The target is a CdiI immunity protein domain-containing protein from Actinomycetes.

Target sequence: MDNLVRFIHARYEADCHAFAYVAQVFGGEALLDSHLPMLDLIDSLARDYTAMGPDDPRSAGLAHALRVLAQSYAEHPDYRQEWRP

Starting antibody Fv, with its heavy chain (HC) and light chain (LC) each numbered sequentially: VH: QVQLVESGGGVVRPGRSLRLSCAASGFTFSRYQMNWVRQAPGKGLEWVAYISSSGFFDYYRDSVKGRFTISRDDSKNTLYLQMNSLRTEDTAVYYCARLNYFFRSSSDDEHEKFVWGLGTTVTVSS VL: DIVMTQSPLSLSVTPGEPASISCRSSQSYLDPYEYNYTDWYLQKPGHSPQLLIYLLSNRYSGVPDRFSGSGSGTEYTLKISRVEAEDVGVYYCMQYLDTRYTFGQGTKLEIK

Predicted complex (target, then binder):
Amino acid sequence: MDNLVRFIHARYEADCHAFAYVAQVFGGEALLDSHLPMLDLIDSLARDYTAMGPDDPRSAGLAHALRVLAQSYAEHPDYRQEWRP
Amino acid sequence: QVQLVESGGGVVRPGRSLRLSCAASGFTFSRYQMNWVRQAPGKGLEWVAYISSSGFFDYYRDSVKGRFTISRDDSKNTLYLQMNSLRTEDTAVYYCARLNYFFRSSSDDEHEKFVWGLGTTVTVSS
Amino acid sequence: DIVMTQSPLSLSVTPGEPASISCRSSQSYLDPYEYNYTDWYLQKPGHSPQLLIYLLSNRYSGVPDRFSGSGSGTEYTLKISRVEAEDVGVYYCMQYLDTRYTFGQGTKLEIK
């Protein structure tokens, strides 16, 4: 679990750098503005999931959502096949 | 006006611990990831650690991993660096730094990629 | 860890003459999931570092056109076509990769 949420955070952090550099060179900061809240969302989801006990009725759904988010980066070398939804 | 002020530096022997603090003002501290960067005497800049806005994600350079812990207290607008098992190569001026992903010359608080603190000196010697 | 190696570590330049600073990464940077985010900074005496060049070759707002950046693979270069007295300071290359920032050792530029 810690490895999954750290993987997702690192990928979105790198995307924020990429969008920021694209915006600096070419304009279009709207893409960065829409992506920065996503990094904050990942931060919140990871914190909430870590705070949940195994009996929390939301735990399975949140774990599934995190695995779905990681699928966007399934070709990254650090992706683990056990994270498939 | 954005301001970052470090404190807690000093002279210590190898193997001892120090805790650095960075007081932030002039911006909404809880919305930003924060970093520590150091500069050894006569040497260049060296990134040390990162902490996310929530405090949940922390990343470290390999040479300090397991010895240093970055943390934050958003109720006090303060960033911390707990430095354990200090070595002579940890001797440096330590800066806290706020990262801006997007920066414009016309922005009043986001016109530089990094906003730097004033620095606090750590000396580790026998 | 990525190591960024700058060369030279010090240079002394007559005003009006060109200068060139190299930076070499210990690791190939062009990862399909990571873009080449090589920046150049100038730290003037008594000041914090200021951005000159971002994404290899793009001048930051207000940076004179005598500064230019280039590079490919693991080699990156900052050029100053005509050095001026205000250019004195320490130049750093910096890369971001996978949650980490890595600076070069710095190149001190002085006027002869």

All structures and effects on binding described here are computed predictions, and none comes from an experiment.

The first candidate combines HC F103R with LC Y37H and is a better predicted binder. HC F103 lies against target Q24 and hydrogen bonds to it through the backbone, whereas the arginine rests on target L36. The smaller LC histidine keeps the tyrosine's place against target H17, A18 and Y21, but loses its bond to the A18 backbone. New hydrogen bonds from HC S53 to target D40 and from the HC R104 backbone to target E29 may contribute. Neither edit can be credited alone, and both enter the parent sequence, the best design so far.

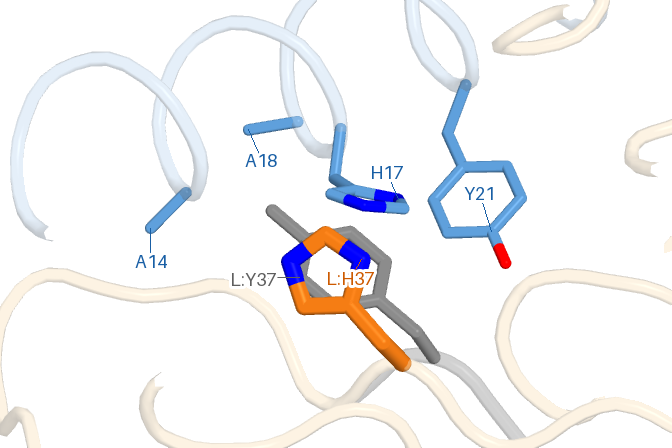
LC Y37H is shown with target A14, H17, A18 and Y21, with the old side chain gray, the new one orange and target residues blue. These views use one predicted model apiece and draw its polar contacts as dashes; the text goes by what most predictions agree on, which may be fewer bonds.

With HC D58A and HC Y59L, predicted binding is greatly reduced. In the parent sequence, the aspartate holds target R6 by a salt bridge and a backbone hydrogen bond, while the tyrosine lies against target H9 and hydrogen bonds to it. The candidate has no reliable modelled placement, so the loss of these polar side-chain interactions is only a likely explanation. Both edits are dropped.

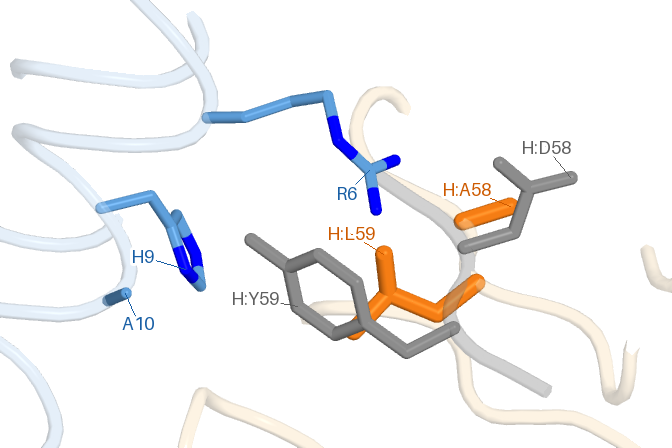
HC Y59L and HC D58A are shown with target R6, H9 and A10.

Pairing HC K113G with LC H37F leaves predicted binding essentially unchanged. Glycine gives up the lysine's hydrogen bond and packing with target Y21, while phenylalanine covers the same target H17, A18 and Y21 as histidine. The antibody shifts, and HC Y101 hydrogen bonds to target H17 in place of E13, a rearrangement that may offset the loss. The parent sequence stays as it is.

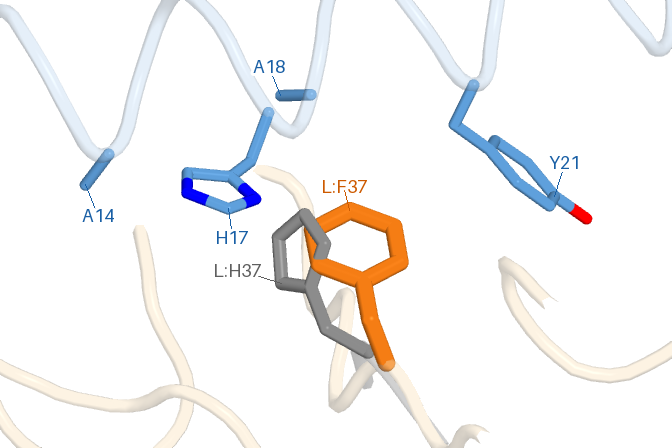
LC H37F is shown beside target A14, H17, A18 and Y21.

The candidate carrying HC F56T and LC T99M is a poorer predicted binder. The HC F56 ring spans target A46, R47 and T50, but the short, polar threonine engages target D43 instead, and HC S52 and the HC S54 backbone lose their bonds to that aspartate. Methionine keeps the LC contact with target A10 and extends to E13, apparently too little to compensate. Neither edit is kept.

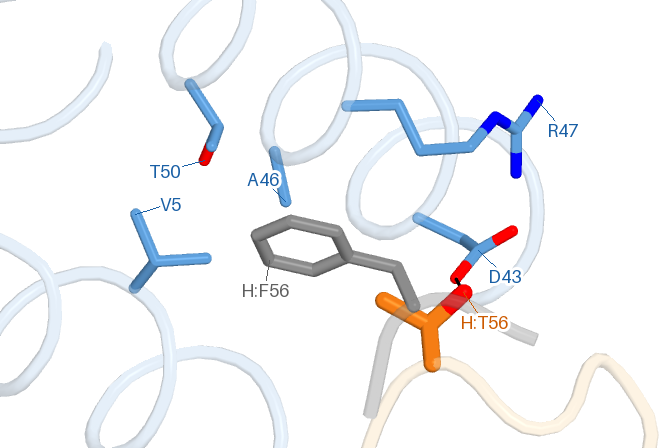
HC F56T is shown with target V5, D43, A46, R47 and T50.

HC S54E together with HC Y101M is computed to be unfavorable. Glutamate gains a salt bridge to target R47, but puts a negative charge beside target D43, where serine supplies hydrogen bonds. Methionine only grazes target H17 and A20, whereas the tyrosine bonds to target E13 and fits against C16, H17 and L36. Charge repulsion, looser packing or both could be responsible, and the pair is discarded.

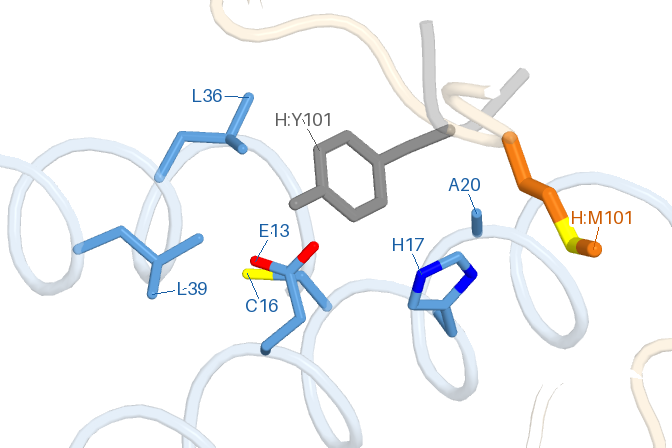
HC Y101M is shown among target E13, C16, H17, A20, L36 and L39.

The combination of HC R104S and LC N58Q is predicted to be harmless, with no clear gain. Serine still hydrogen bonds to target E29, though the arginine's salt bridge there and its bond to target Q24 disappear. Glutamine, longer than asparagine, makes fuller contact with target V25. Either the salt bridge matters little or the two changes balance. The parent sequence is retained.

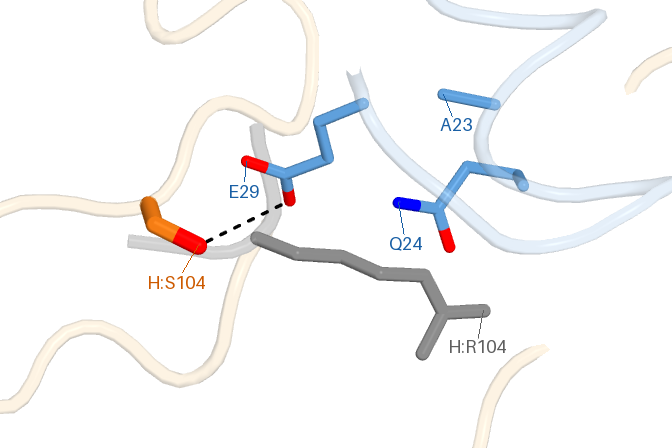
HC R104S is shown near target A23, Q24 and E29.

With HC Y101R and HC F102Y, predicted binding is about the same. Arginine keeps contact with target L36 and forms a salt bridge to D40, while HC Q33 takes over hydrogen bonding to target E13. The ring at HC 102 moves from target Y21 and Q24 to a broader patch of A20, A23, Q24, E29 and L32. These gains plausibly make up for the loss of HC Y101, but the edits are not carried forward.

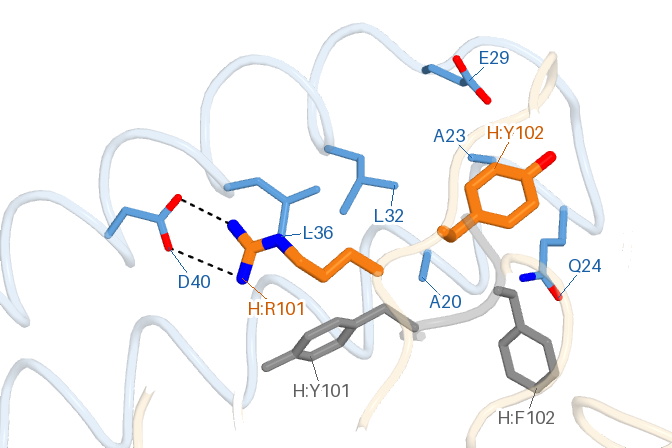
HC F102Y and HC Y101R are shown with target A20, A23, Q24, E29, L32, L36 and D40.

Introducing HC Y50G and LC Y33N is expected to reduce affinity. HC Y50 sits against target H9 and E13 and hydrogen bonds to the glutamate, while LC Y33 leans on target E75 and H76. Neither replacement maintains a contact. New packing elsewhere, including HC L99 on target H17, seems insufficient to replace the rings, and the candidate is set aside.

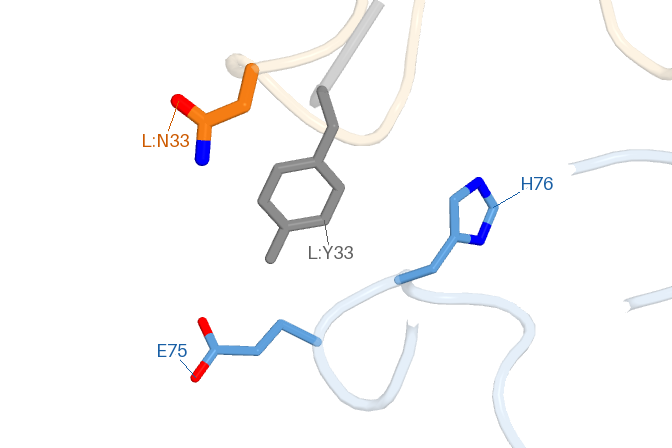
LC Y33N is shown beside target E75 and H76.

The next candidate joins HC Y101R to HC K113G, and predicted binding is reduced. Here the arginine lies on target A20, with neither the tyrosine's bond to target E13 nor a salt bridge to D40, and glycine again lets go of target Y21. Each edit is tolerated in an earlier pairing, which suggests that those partners compensate or that the loop cannot absorb both losses at once. The parent sequence stands.

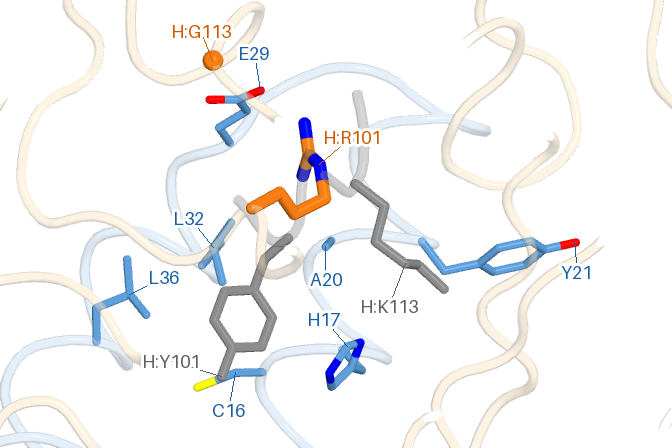
HC Y101R and HC K113G are shown with target C16, H17, A20, Y21, E29, L32 and L36.

HC R104Y with LC Y33D is predicted to be harmful. The new tyrosine loses the arginine's hold on target Q24 and E29 and, unlike serine, finds no lasting partner. The LC aspartate abandons target E75 and H76, perhaps because a negative charge is ill suited beside a glutamate. The salt bridge from LC D98 to target R11 also breaks. Both edits are left behind.

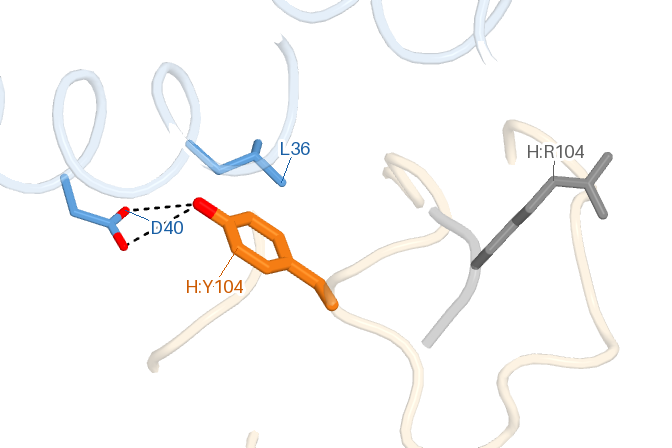
HC R104Y is shown with target L36 and D40, with the old binder overlaid on the new pose.

A candidate bearing HC F57L and LC L55W is a poorer predicted binder. The phenylalanine bridges two helical stretches of the target, touching V5, R6 and H9 on one and D43 and A46 on the other, while leucine reaches only R6 and H9. Tryptophan adds target H17 to the existing LC contact with Y21, and HC R103 gains a salt bridge to target D33. The lost span of the phenylalanine may outweigh these additions, and the edits are not adopted.

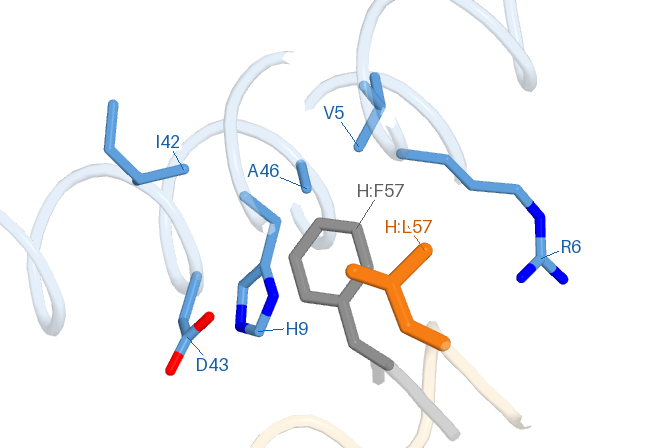
HC F57L is shown among target V5, R6, H9, I42, D43 and A46.

Combining HC S54G with LC Y60N is expected to enhance affinity greatly. Glycine gives up the serine's side-chain bond to target D43, but its backbone bonds to both target D43 and R47. HC S53 releases D43, the backbones of HC G55 and HC F56 now bond to it, and HC F57 reaches target I42. Glycine's conformational freedom probably lets the loop turn its backbone amides toward the carboxylate. The LC edit removes only a glancing contact with target Q24, though its share cannot be separated. Both edits join the parent sequence.

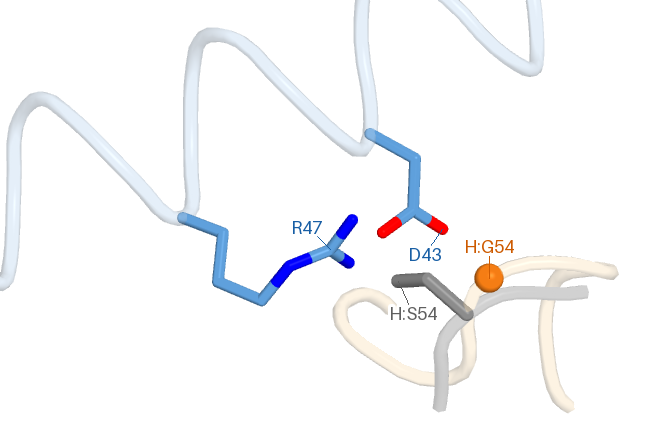
HC S54G is shown with target D43 and R47.

Against this updated parent sequence, HC R31N with LC D31Y is computed to be unfavorable. Neither original residue has a persistent target contact, and the asparagine makes none either. The tyrosine adds packing against target Y73, E75 and H76, while HC H111 meets target Q24 and HC R103 leaves target L36. These contacts do not readily explain the result. The pair is dropped.

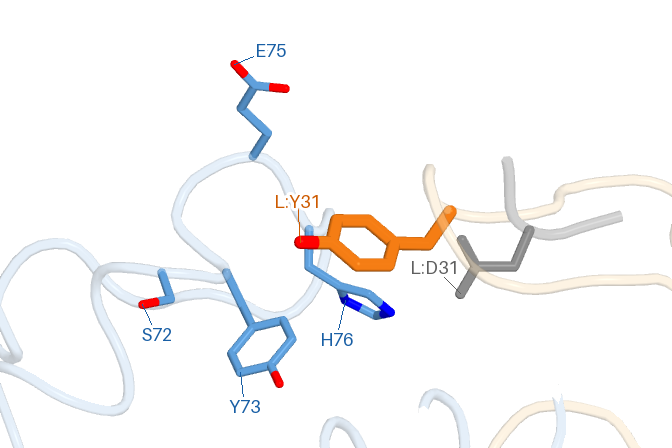
LC D31Y is shown with target S72, Y73, E75 and H76, with the old binder superimposed on the new pose.

HC Y101R paired with LC Y35A gives a much poorer predicted binder. Arginine merely brushes target L36 and D40, forfeiting the tyrosine's hydrogen bond to target E13 and its packing on C16 and H17. Alanine removes a faint contact with target A18. HC F102 moves onto target C16 and H17 but leaves Q24. The HC loss looks larger, although LC Y35 might also support its own loop. Neither edit is retained.

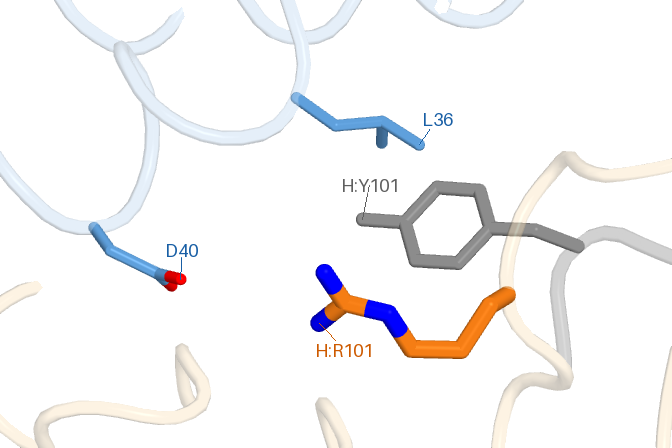
HC Y101R is shown near target L36 and D40, with the old binder overlaid on the new pose.

With HC G54S and LC N58I, predicted binding is sharply reduced. Serine regains its side-chain bond to target D43, but the bond to target R47 vanishes, as do the backbone bonds from HC G55 and HC F56 to D43. Isoleucine sits more fully on target V25 than asparagine does. Because LC N60 is still present, this reversal supports glycine as the source of the earlier gain, though a cost from isoleucine cannot be excluded. The parent sequence is kept.

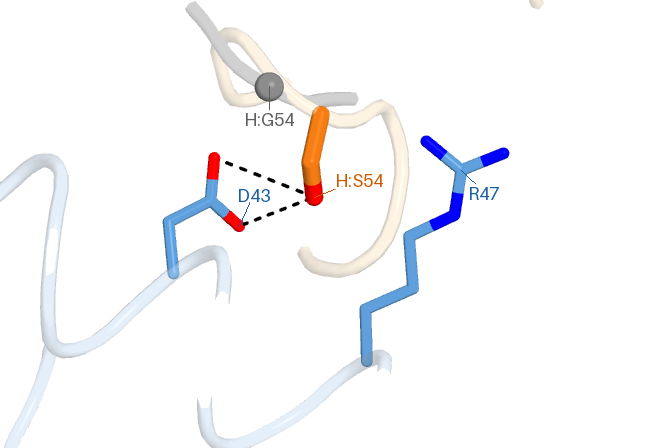
HC G54S is shown with target D43 and R47.

The best design overall carries HC S54G, HC F103R, LC Y37H and LC Y60N. It is a far better predicted binder than the starting antibody, and its interface is modelled with confidence.

Final sequence: VH: QVQLVESGGGVVRPGRSLRLSCAASGFTFSRYQMNWVRQAPGKGLEWVAYISSGGFFDYYRDSVKGRFTISRDDSKNTLYLQMNSLRTEDTAVYYCARLNYFRRSSSDDEHEKFVWGLGTTVTVSS VL: DIVMTQSPLSLSVTPGEPASISCRSSQSYLDPYEYNHTDWYLQKPGHSPQLLIYLLSNRNSGVPDRFSGSGSGTEYTLKISRVEAEDVGVYYCMQYLDTRYTFGQGTKLEIK

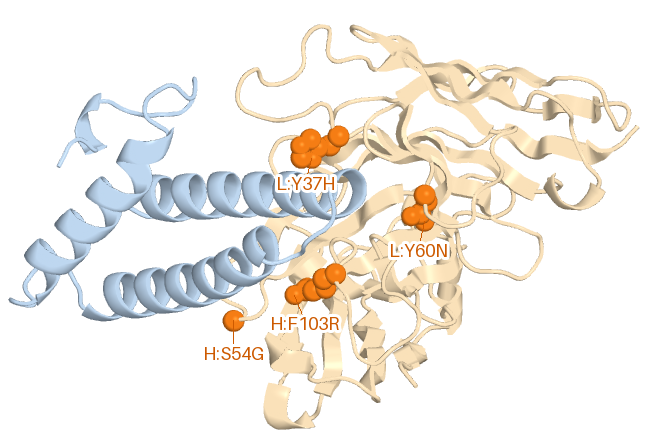
The whole final complex is shown with the target pale blue, the binder pale orange and the side chains that differ from the start as orange spheres.

The predictions favor a binder that cradles target D43 with backbone hydrogen bonds, with glycine at HC 54 in preference to serine or glutamate. Beside it, they favor aromatic rings at HC 56 and HC 57 across the target's helices, aspartate at HC 58 for target R6, and tyrosines at HC 50, HC 59 and HC 101 that combine packing with hydrogen bonds to target H9 or E13. Since the edits come in pairs, each preference remains an inference.

There is more latitude at LC 37, where histidine or phenylalanine covers target H17, A18 and Y21, and at HC 104, where arginine or serine keeps a polar link to target E29. Arginine at HC 103 is favored in combination with LC H37. The predictions argue against shrinking the central aromatic side chains or placing acidic groups beside target D43 or E75, and arginine at HC 101 is tolerated only alongside HC Y102 among the pairings tried. Added packing from larger LC side chains brings no predicted gain in any of these candidates.